# Shaping a Minibinder Against ArsD

The target is ArsD, the arsenical resistance operon trans-acting repressor from Eubacterium, or possibly one domain of it. The site spans helices and loops, mixing hydrophobic side chains with charged ones.

Target sequence: MKVLELFEPAAIDVSDEDARVDAVIQALVNAGETVKRYDIIGMKKDFAENEMVENLLDAEGPEVLPITLIDGVLVKQGGYPSNTEIANWFGITEDTIAACCRASGKGCGSCGGCGGKHES

Starting minibinder, 90 residues: SPERRRTRELEARLRRALADFRAAIERVRPGEPEKLRKPAYHAYMALVLLGVESVPDPPHPDFFSNPTIAEARDYLGELEEAFREWLRAQ

Backbone model:
Amino acid sequence: MKVLELFEPAAIDVSDEDARVDAVIQALVNAGETVKRYDIIGMKKDFAENEMVENLLDAEGPEVLPITLIDGVLVKQGGYPSNTEIANWFGITEDTIAACCRASGKGCGSCGGCGGKHES
Amino acid sequence: SPERRRTRELEARLRRALADFRAAIERVRPGEPEKLRKPAYHAYMALVLLGVESVPDPPHPDFFSNPTIAEARDYLGELEEAFREWLRAQ
């Protein structure tokens, strides 16, 4: 079991990328994984409590967001993780992600991005 | 005490961040507002790190990515006022 922490910029527009990220995170939660999301404006204190994130942002500025940590280890910055990256990091199948998108009734934006084959 | 030393270090960081933000605003050319991104963020987060309860929100959610010079000037004023209020409460 792993803990994903996602440190995010403030939402600018609701986009297909936002919908995709919401869906893949729901798939992780449905699989029993722990996900914590921190918005830079609404959850500013949690940003302040993470020394690694604080140091990275102080040195490089907000362009490093979003930042993804797994078990406190930096795995990605400057972009949201792809569905393939999530699948690889957590050992869940892209089919599991696709099934979560269908079950939730939420559009993934790109269901191909939620996983490979649908309902094998 | 370690807490008082940490607070003094964070306060010093904030003073520098506010000074850097002011200097960036004074030097920025009209076609280069992106140069304000990092200084604005540093000042904002320095207030957050200091533990200021009422940290001003940026003018809009996109501000740290796409500030205007006018927005940045107004926001610096808000951050400086928040710092002065924090100082009075100490």

The target offers nonpolar surface at Ile40, Ile41, Phe47, Leu57 and Pro62, negative charge at Glu54, Asp58, Glu60 and Glu63, and positive charge at Lys44. The binder faces it mainly with helix 2 and the following loop.

All structures and binding changes here are computed predictions, not measurements. Every substitution is in the binder, and each mutant is built on and compared with the running best, initially the starting design.

## 1. p.Leu49Tyr

Q: What does p.Leu49Tyr do in helix 2?

A: It is predicted to weaken binding. Leucine rests against the target's Ala48 and Glu54, whereas the mutant cannot be placed reliably. An aromatic ring may be too bulky here.

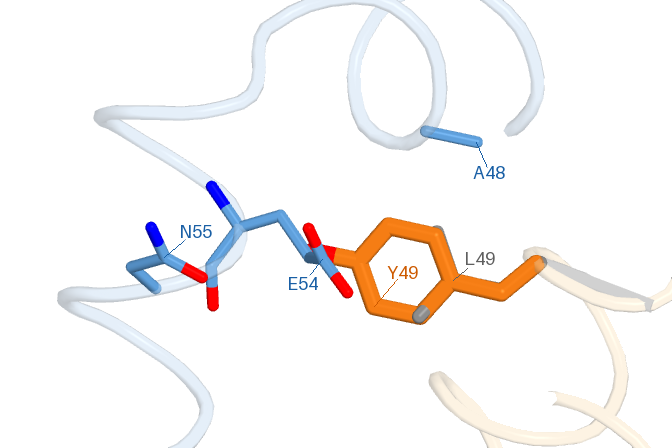
p.Leu49Tyr overlaid on the earlier pose, with the old side chain gray, the new one orange, and target Ala48, Glu54 and Asn55 blue. These views use one predicted model apiece and draw its polar contacts as dashes; a bond that most other predictions lack is treated as absent in the text.

## 2. p.Arg13Ser + p.Leu49Phe

Q: How does p.Arg13Ser + p.Leu49Phe fare?

A: Predicted affinity is far lower, and no dependable complex emerges. Serine cannot keep helix 1's salt bridge to target Glu54, and position 49 again receives a ring. Either could contribute.

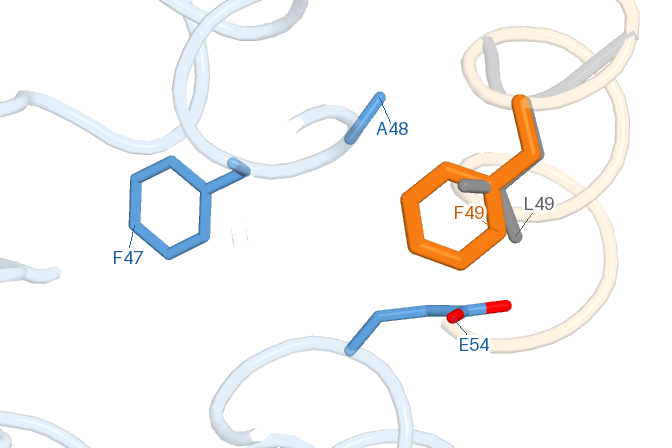
p.Leu49Phe overlaid on the earlier pose, near target Phe47, Ala48 and Glu54.

## 3. p.Leu49Trp + p.Pro61Val

Q: What about p.Leu49Trp + p.Pro61Val?

A: This is a much poorer predicted binder, with an uncertain placement. Tryptophan may crowd position 49. The binder's Pro61 only grazes target Ala10, Ala11 and Ile41, but its rigidity might shape the loop.

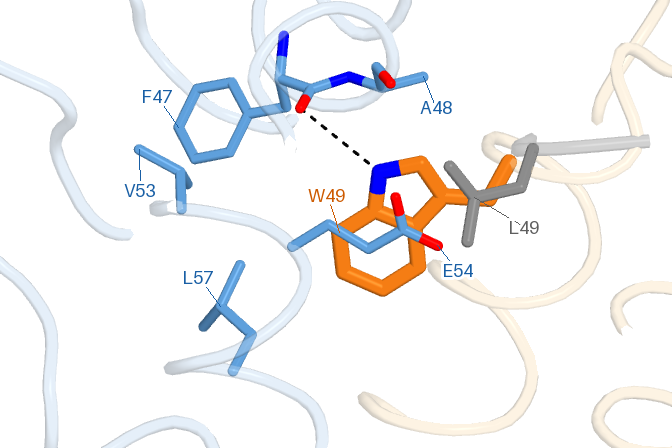
p.Leu49Trp among target Phe47, Ala48, Glu54 and Leu57.

## 4. p.Tyr44Trp

Q: What follows from p.Tyr44Trp in helix 2?

A: It is predicted to strengthen binding greatly and becomes the running best. Tyrosine hydrogen-bonds to the backbone of target Ile40 and leans on Lys44; tryptophan lies against both, suggesting that its broader ring covers this patch better.

Elsewhere, binder Phe64 now meets target Ile41 and Pro62, and binder Arg37 settles against target Glu63. Binder Asp57 loses its salt bridge to target Lys44.

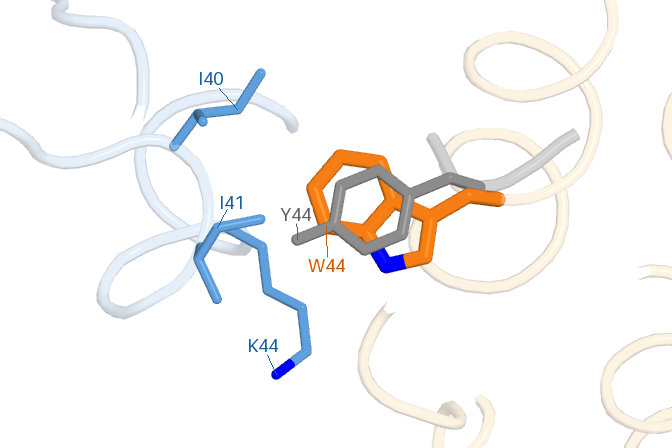
p.Tyr44Trp beside target Ile40, Ile41 and Lys44.

## 5. p.Lys38Asn + p.Pro58Leu

Q: Where does p.Lys38Asn + p.Pro58Leu lead?

A: The predicted effect is strongly negative, leaving the binding geometry unresolved. In helix 2, Lys38 hydrogen-bonds to the backbone of target Ala59, while the loop's Pro58 sits on target Ile41. Asparagine may lack the reach, and leucine may loosen the loop.

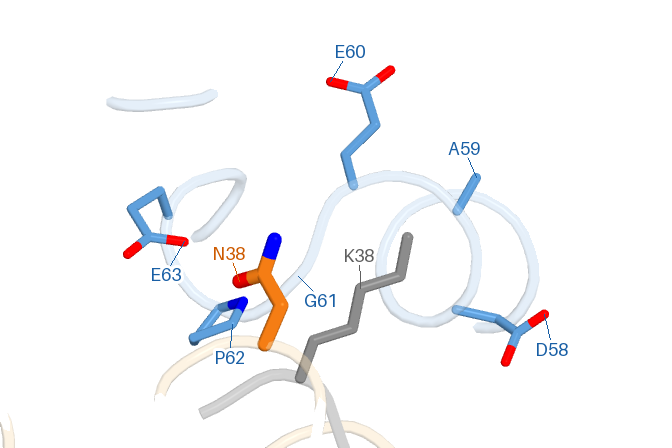
p.Lys38Asn along the target stretch from Asp58 to Glu63.

## 6. p.Leu10Ala + p.Trp44Tyr

Q: What happens with p.Leu10Ala + p.Trp44Tyr?

A: Predicted affinity is much lower, with no trustworthy placement. Undoing mutant 4 removes tryptophan from target Ile40 and Lys44, a likely cost. Binder Leu10 has no consistent target contact, though it might support helix 1.

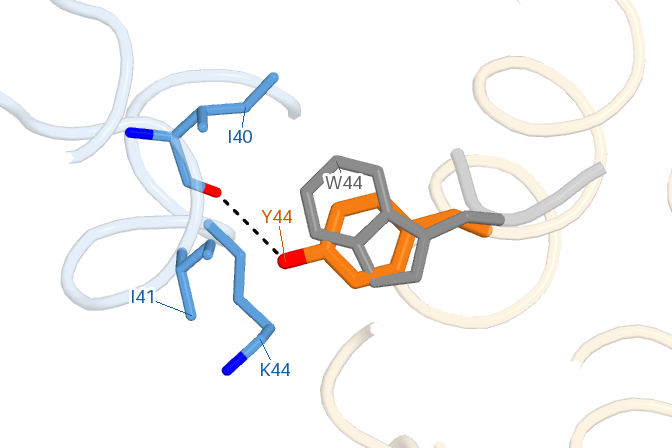
p.Trp44Tyr beside target Ile40, Ile41 and Lys44.

## 7. p.Leu49Glu + p.Asp62Phe

Q: How does p.Leu49Glu + p.Asp62Phe compare?

A: It is predicted to weaken binding sharply, and its contacts are uncertain. Previously, binder Leu49 touches target Ala48, and the loop's Asp62 touches target Ile12. Glutamate might repel target Glu54, or phenylalanine might fit poorly.

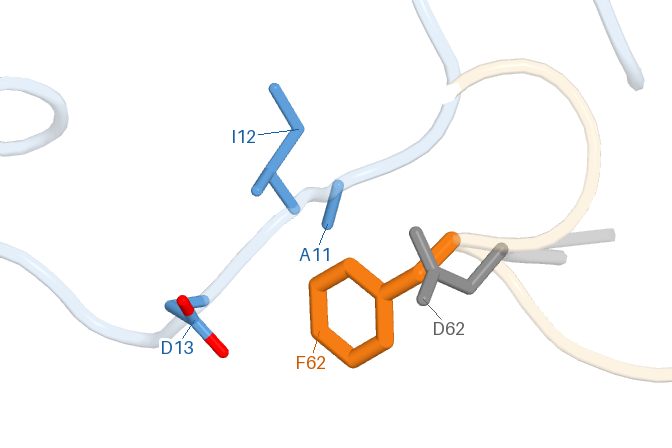
p.Asp62Phe near target Ala11, Ile12 and Asp13.

## 8. p.Pro58Lys + p.Asp62Gly

Q: What does p.Pro58Lys + p.Asp62Gly do to the loop?

A: It makes a far poorer predicted binder that lacks a convincing pose. The original residues meet target Ile41 and Ile12, respectively. Removing proline while adding glycine may leave the loop too flexible.

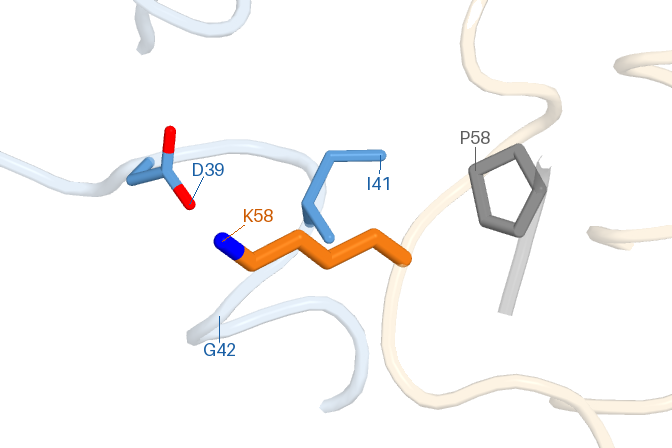
p.Pro58Lys overlaid on the earlier pose, near target Asp39, Ile41 and Gly42.

## 9. p.His42Tyr + p.Pro61Tyr

Q: What comes of two tyrosines, p.His42Tyr + p.Pro61Tyr?

A: The predicted effect is heavily negative. In helix 2, His42 lies against target Asp58 and hydrogen-bonds to its backbone. Tyrosine could disrupt that fit or reshape the loop at position 61, but the modelled complex is too doubtful to tell.

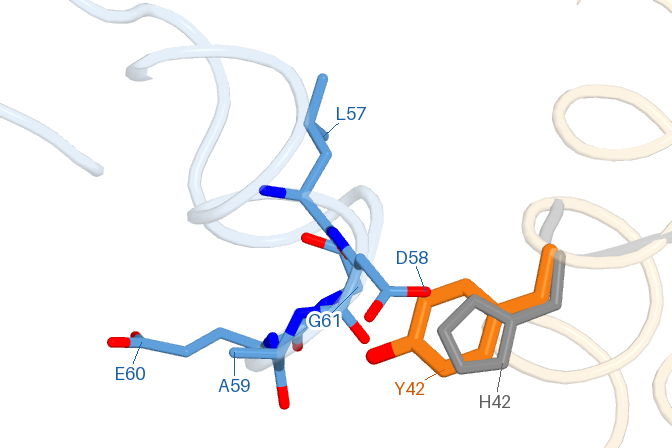
p.His42Tyr overlaid on the earlier pose, along target Leu57 to Gly61.

## 10. p.His42Arg + p.Leu49Gln

Q: And p.His42Arg + p.Leu49Gln?

A: Predicted affinity is higher, and both substitutions carry forward. Arginine keeps the backbone hydrogen bond to target Asp58 and adds a salt bridge to it. Glutamine only brushes target Ala48 and Glu54, while binder Tyr41 gains a hydrogen bond to that glutamate. Charge pairing plausibly helps, although neither substitution is tested alone.

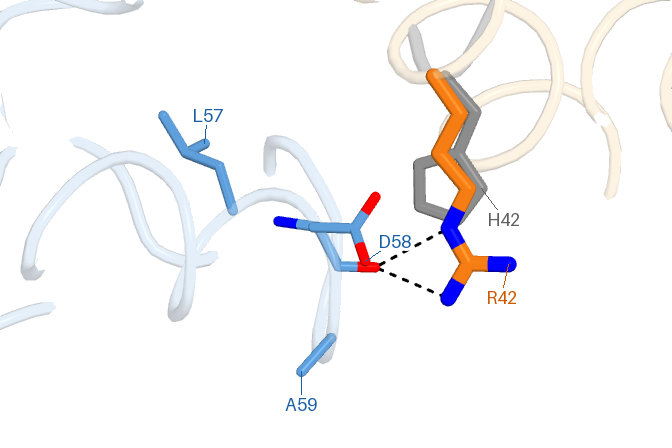
p.His42Arg beside target Leu57, Asp58 and Ala59.

## 11. p.Val48Glu + p.Gln49Asn

Q: How does helix 2 take p.Val48Glu + p.Gln49Asn?

A: The pair is predicted to weaken binding greatly, with no clear docking arrangement. Binder Val48 rests on target Lys44, perhaps favoring its hydrocarbon stem, which glutamate would match less well. Asparagine replaces a lightly engaged residue but generally suits helices poorly.

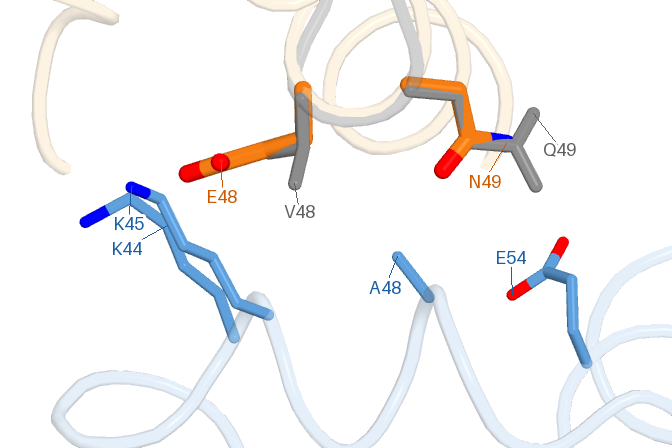
p.Val48Glu + p.Gln49Asn overlaid on the earlier pose, near target Lys44, Ala48 and Glu54.

## 12. p.Arg42Tyr + p.Met45His

Q: What should we expect from p.Arg42Tyr + p.Met45His?

A: Predicted affinity is far lower, and the placement is unreliable. Tyrosine cannot form arginine's salt bridge with target Asp58. Histidine may also fit less readily than flexible methionine between helix 2 and target Ala48 and Glu54.

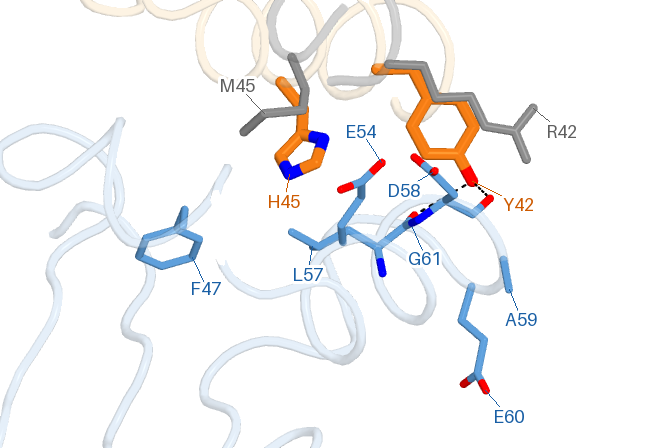
p.Arg42Tyr + p.Met45His near target Phe47, Glu54 and Asp58.

## 13. p.Tyr41Met

Q: What does p.Tyr41Met change in helix 2?

A: It gives a much poorer predicted binder. Methionine still contacts target Ile40, Leu57 and Pro62 but loses the hydrogen bond to Glu54. Binder Phe64 also leaves target Ile41, although binder Val48 gains target Lys45 and Ala48. Tyrosine's ring, hydroxyl or both appear important.

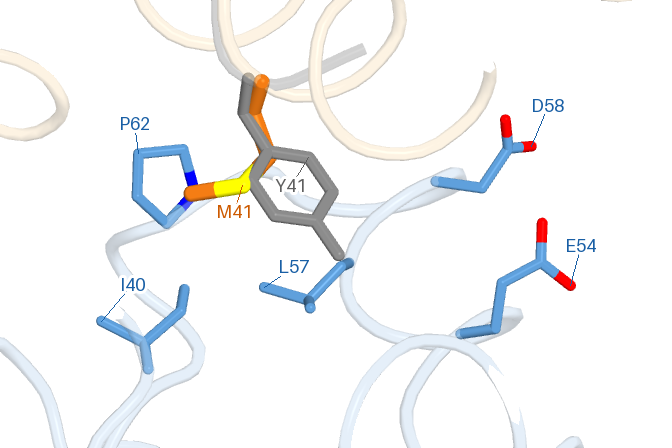
p.Tyr41Met among target Ile40, Glu54, Leu57 and Pro62.

## 14. p.Ser65Leu + p.Phe83Leu

Q: How does p.Ser65Leu + p.Phe83Leu fare?

A: The predicted effect is positive, making this the running best. Serine in the loop has no lasting target contact, whereas leucine reaches target Pro9 and Pro62. Position 83, in helix 3, has no steady contact either way. The new hydrophobic contact is the likelier explanation, though the substitutions arrive together.

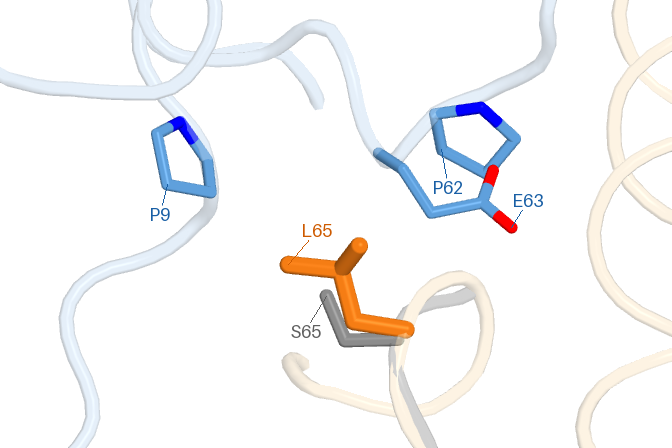
p.Ser65Leu near target Pro9, Pro62 and Glu63.

## 15. p.Arg37Lys + p.Tyr41Phe

Q: What about the conservative pair p.Arg37Lys + p.Tyr41Phe?

A: It is predicted to weaken binding substantially. Lysine keeps helix 2's salt bridge to target Glu63 but loses arginine's close fit against Pro62 and Glu63. Phenylalanine retains the hydrophobic contacts without the hydrogen bond to target Glu54.

Binder Gln49 now bonds to that glutamate, while binder Arg42 sits less snugly on target Asp58. Either substitution could account for the loss.

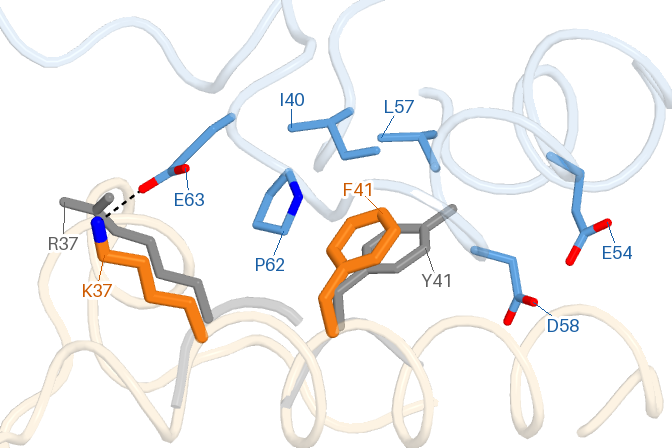
p.Arg37Lys + p.Tyr41Phe near target Ile40, Glu54, Pro62 and Glu63.

## 16. p.Leu65Asp

Q: What happens with p.Leu65Asp?

A: Predicted affinity is lower. Leucine nestles against target Pro9 and Pro62, but aspartate merely skims Pro9. This single substitution supports the idea that these prolines favor a nonpolar partner.

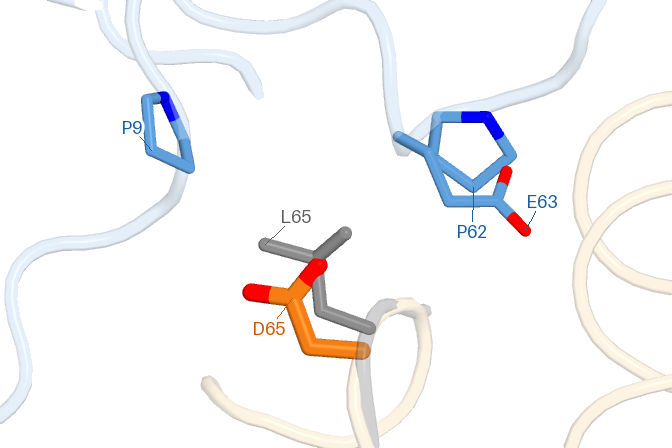
p.Leu65Asp near target Pro9, Pro62 and Glu63.

## 17. p.Val55Met

Q: How does the loop take p.Val55Met?

A: Predicted affinity is essentially unchanged, so valine stays. Both side chains touch target Lys44, suggesting that either hydrophobic residue serves, although binder Pro58 loses contact with target Ile41.

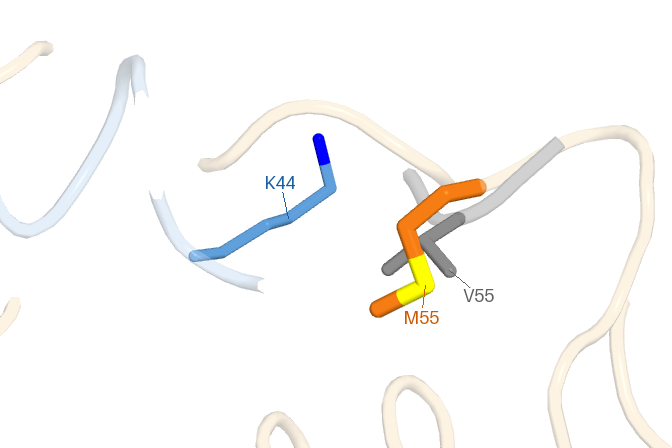
p.Val55Met beside target Lys44.

## 18. p.Val48Asp + p.Phe64Val

Q: Where does p.Val48Asp + p.Phe64Val lead?

A: The predicted effect is strongly negative, and no credible complex forms in the model. An acid again replaces valine beside target Lys44, while the loop loses the ring that covers target Ile41 and Pro62. Both may sacrifice nonpolar contact.

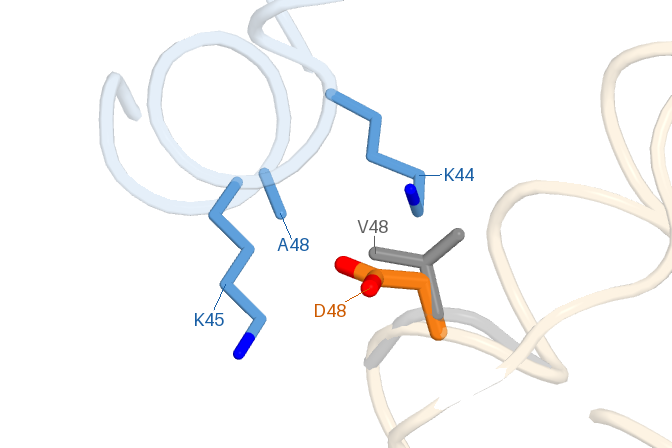
p.Val48Asp overlaid on the earlier pose, near target Lys44, Lys45 and Ala48.

## 19. p.Lys38Leu + p.Tyr41Phe

Q: What comes of p.Lys38Leu + p.Tyr41Phe?

A: This is a far poorer predicted binder whose position remains unsettled. The old side chains hydrogen-bond to the target's Ala59 backbone and Glu54, respectively. Neither replacement has a polar group to do so, which may explain their combined cost.

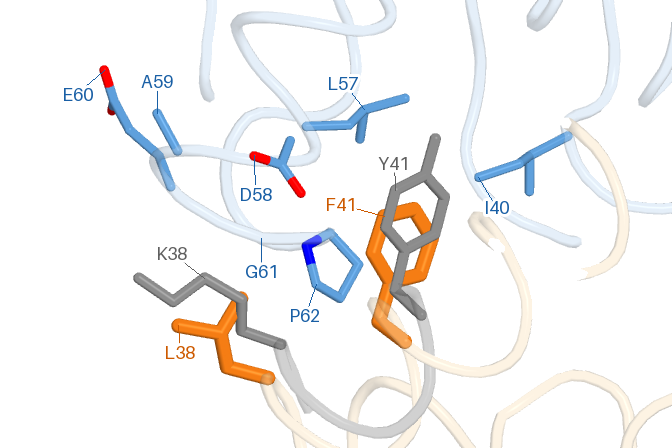
p.Lys38Leu + p.Tyr41Phe near target Ile40, Leu57, Ala59 and Pro62.

## What this target wants

The overall best is mutant 14, a far better predicted binder than the start, with a confidently modelled interface. It carries p.His42Arg + p.Tyr44Trp + p.Leu49Gln + p.Ser65Leu + p.Phe83Leu.

Final sequence: SPERRRTRELEARLRRALADFRAAIERVRPGEPEKLRKPAYRAWMALVQLGVESVPDPPHPDFFLNPTIAEARDYLGELEEALREWLRAQ

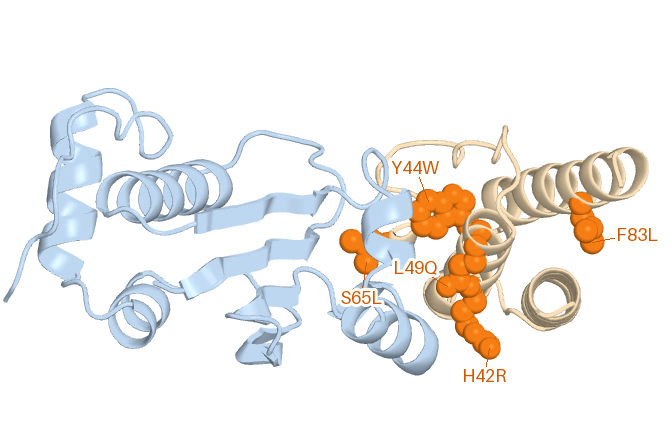
The final complex, with the target pale blue, the binder pale orange, and side chains that differ from the start as orange spheres.

The predictions favor an interface carried by helix 2. The clearest evidence supports binder Trp44 against target Ile40 and Lys44, and binder Tyr41, which combines hydrophobic contact with a hydrogen bond to target Glu54. Paired substitutions suggest long, basic side chains along the acidic stretch: binder Arg37, Lys38 and Arg42 engage the target's Glu63, Ala59 backbone and Asp58, respectively. Binder Met45 and Val48 supply nonpolar contact.

In the binder's loop, the predictions favor a hydrophobic residue at position 65 and, less directly, keeping Pro58, Asp62 and Phe64. Position 55 accepts valine or methionine.

They disfavor aromatic rings at binder position 49, aspartate at 65 and replacing Tyr41. Acids at 48 and tyrosine at 42 also look unfavorable, though these appear only alongside other substitutions.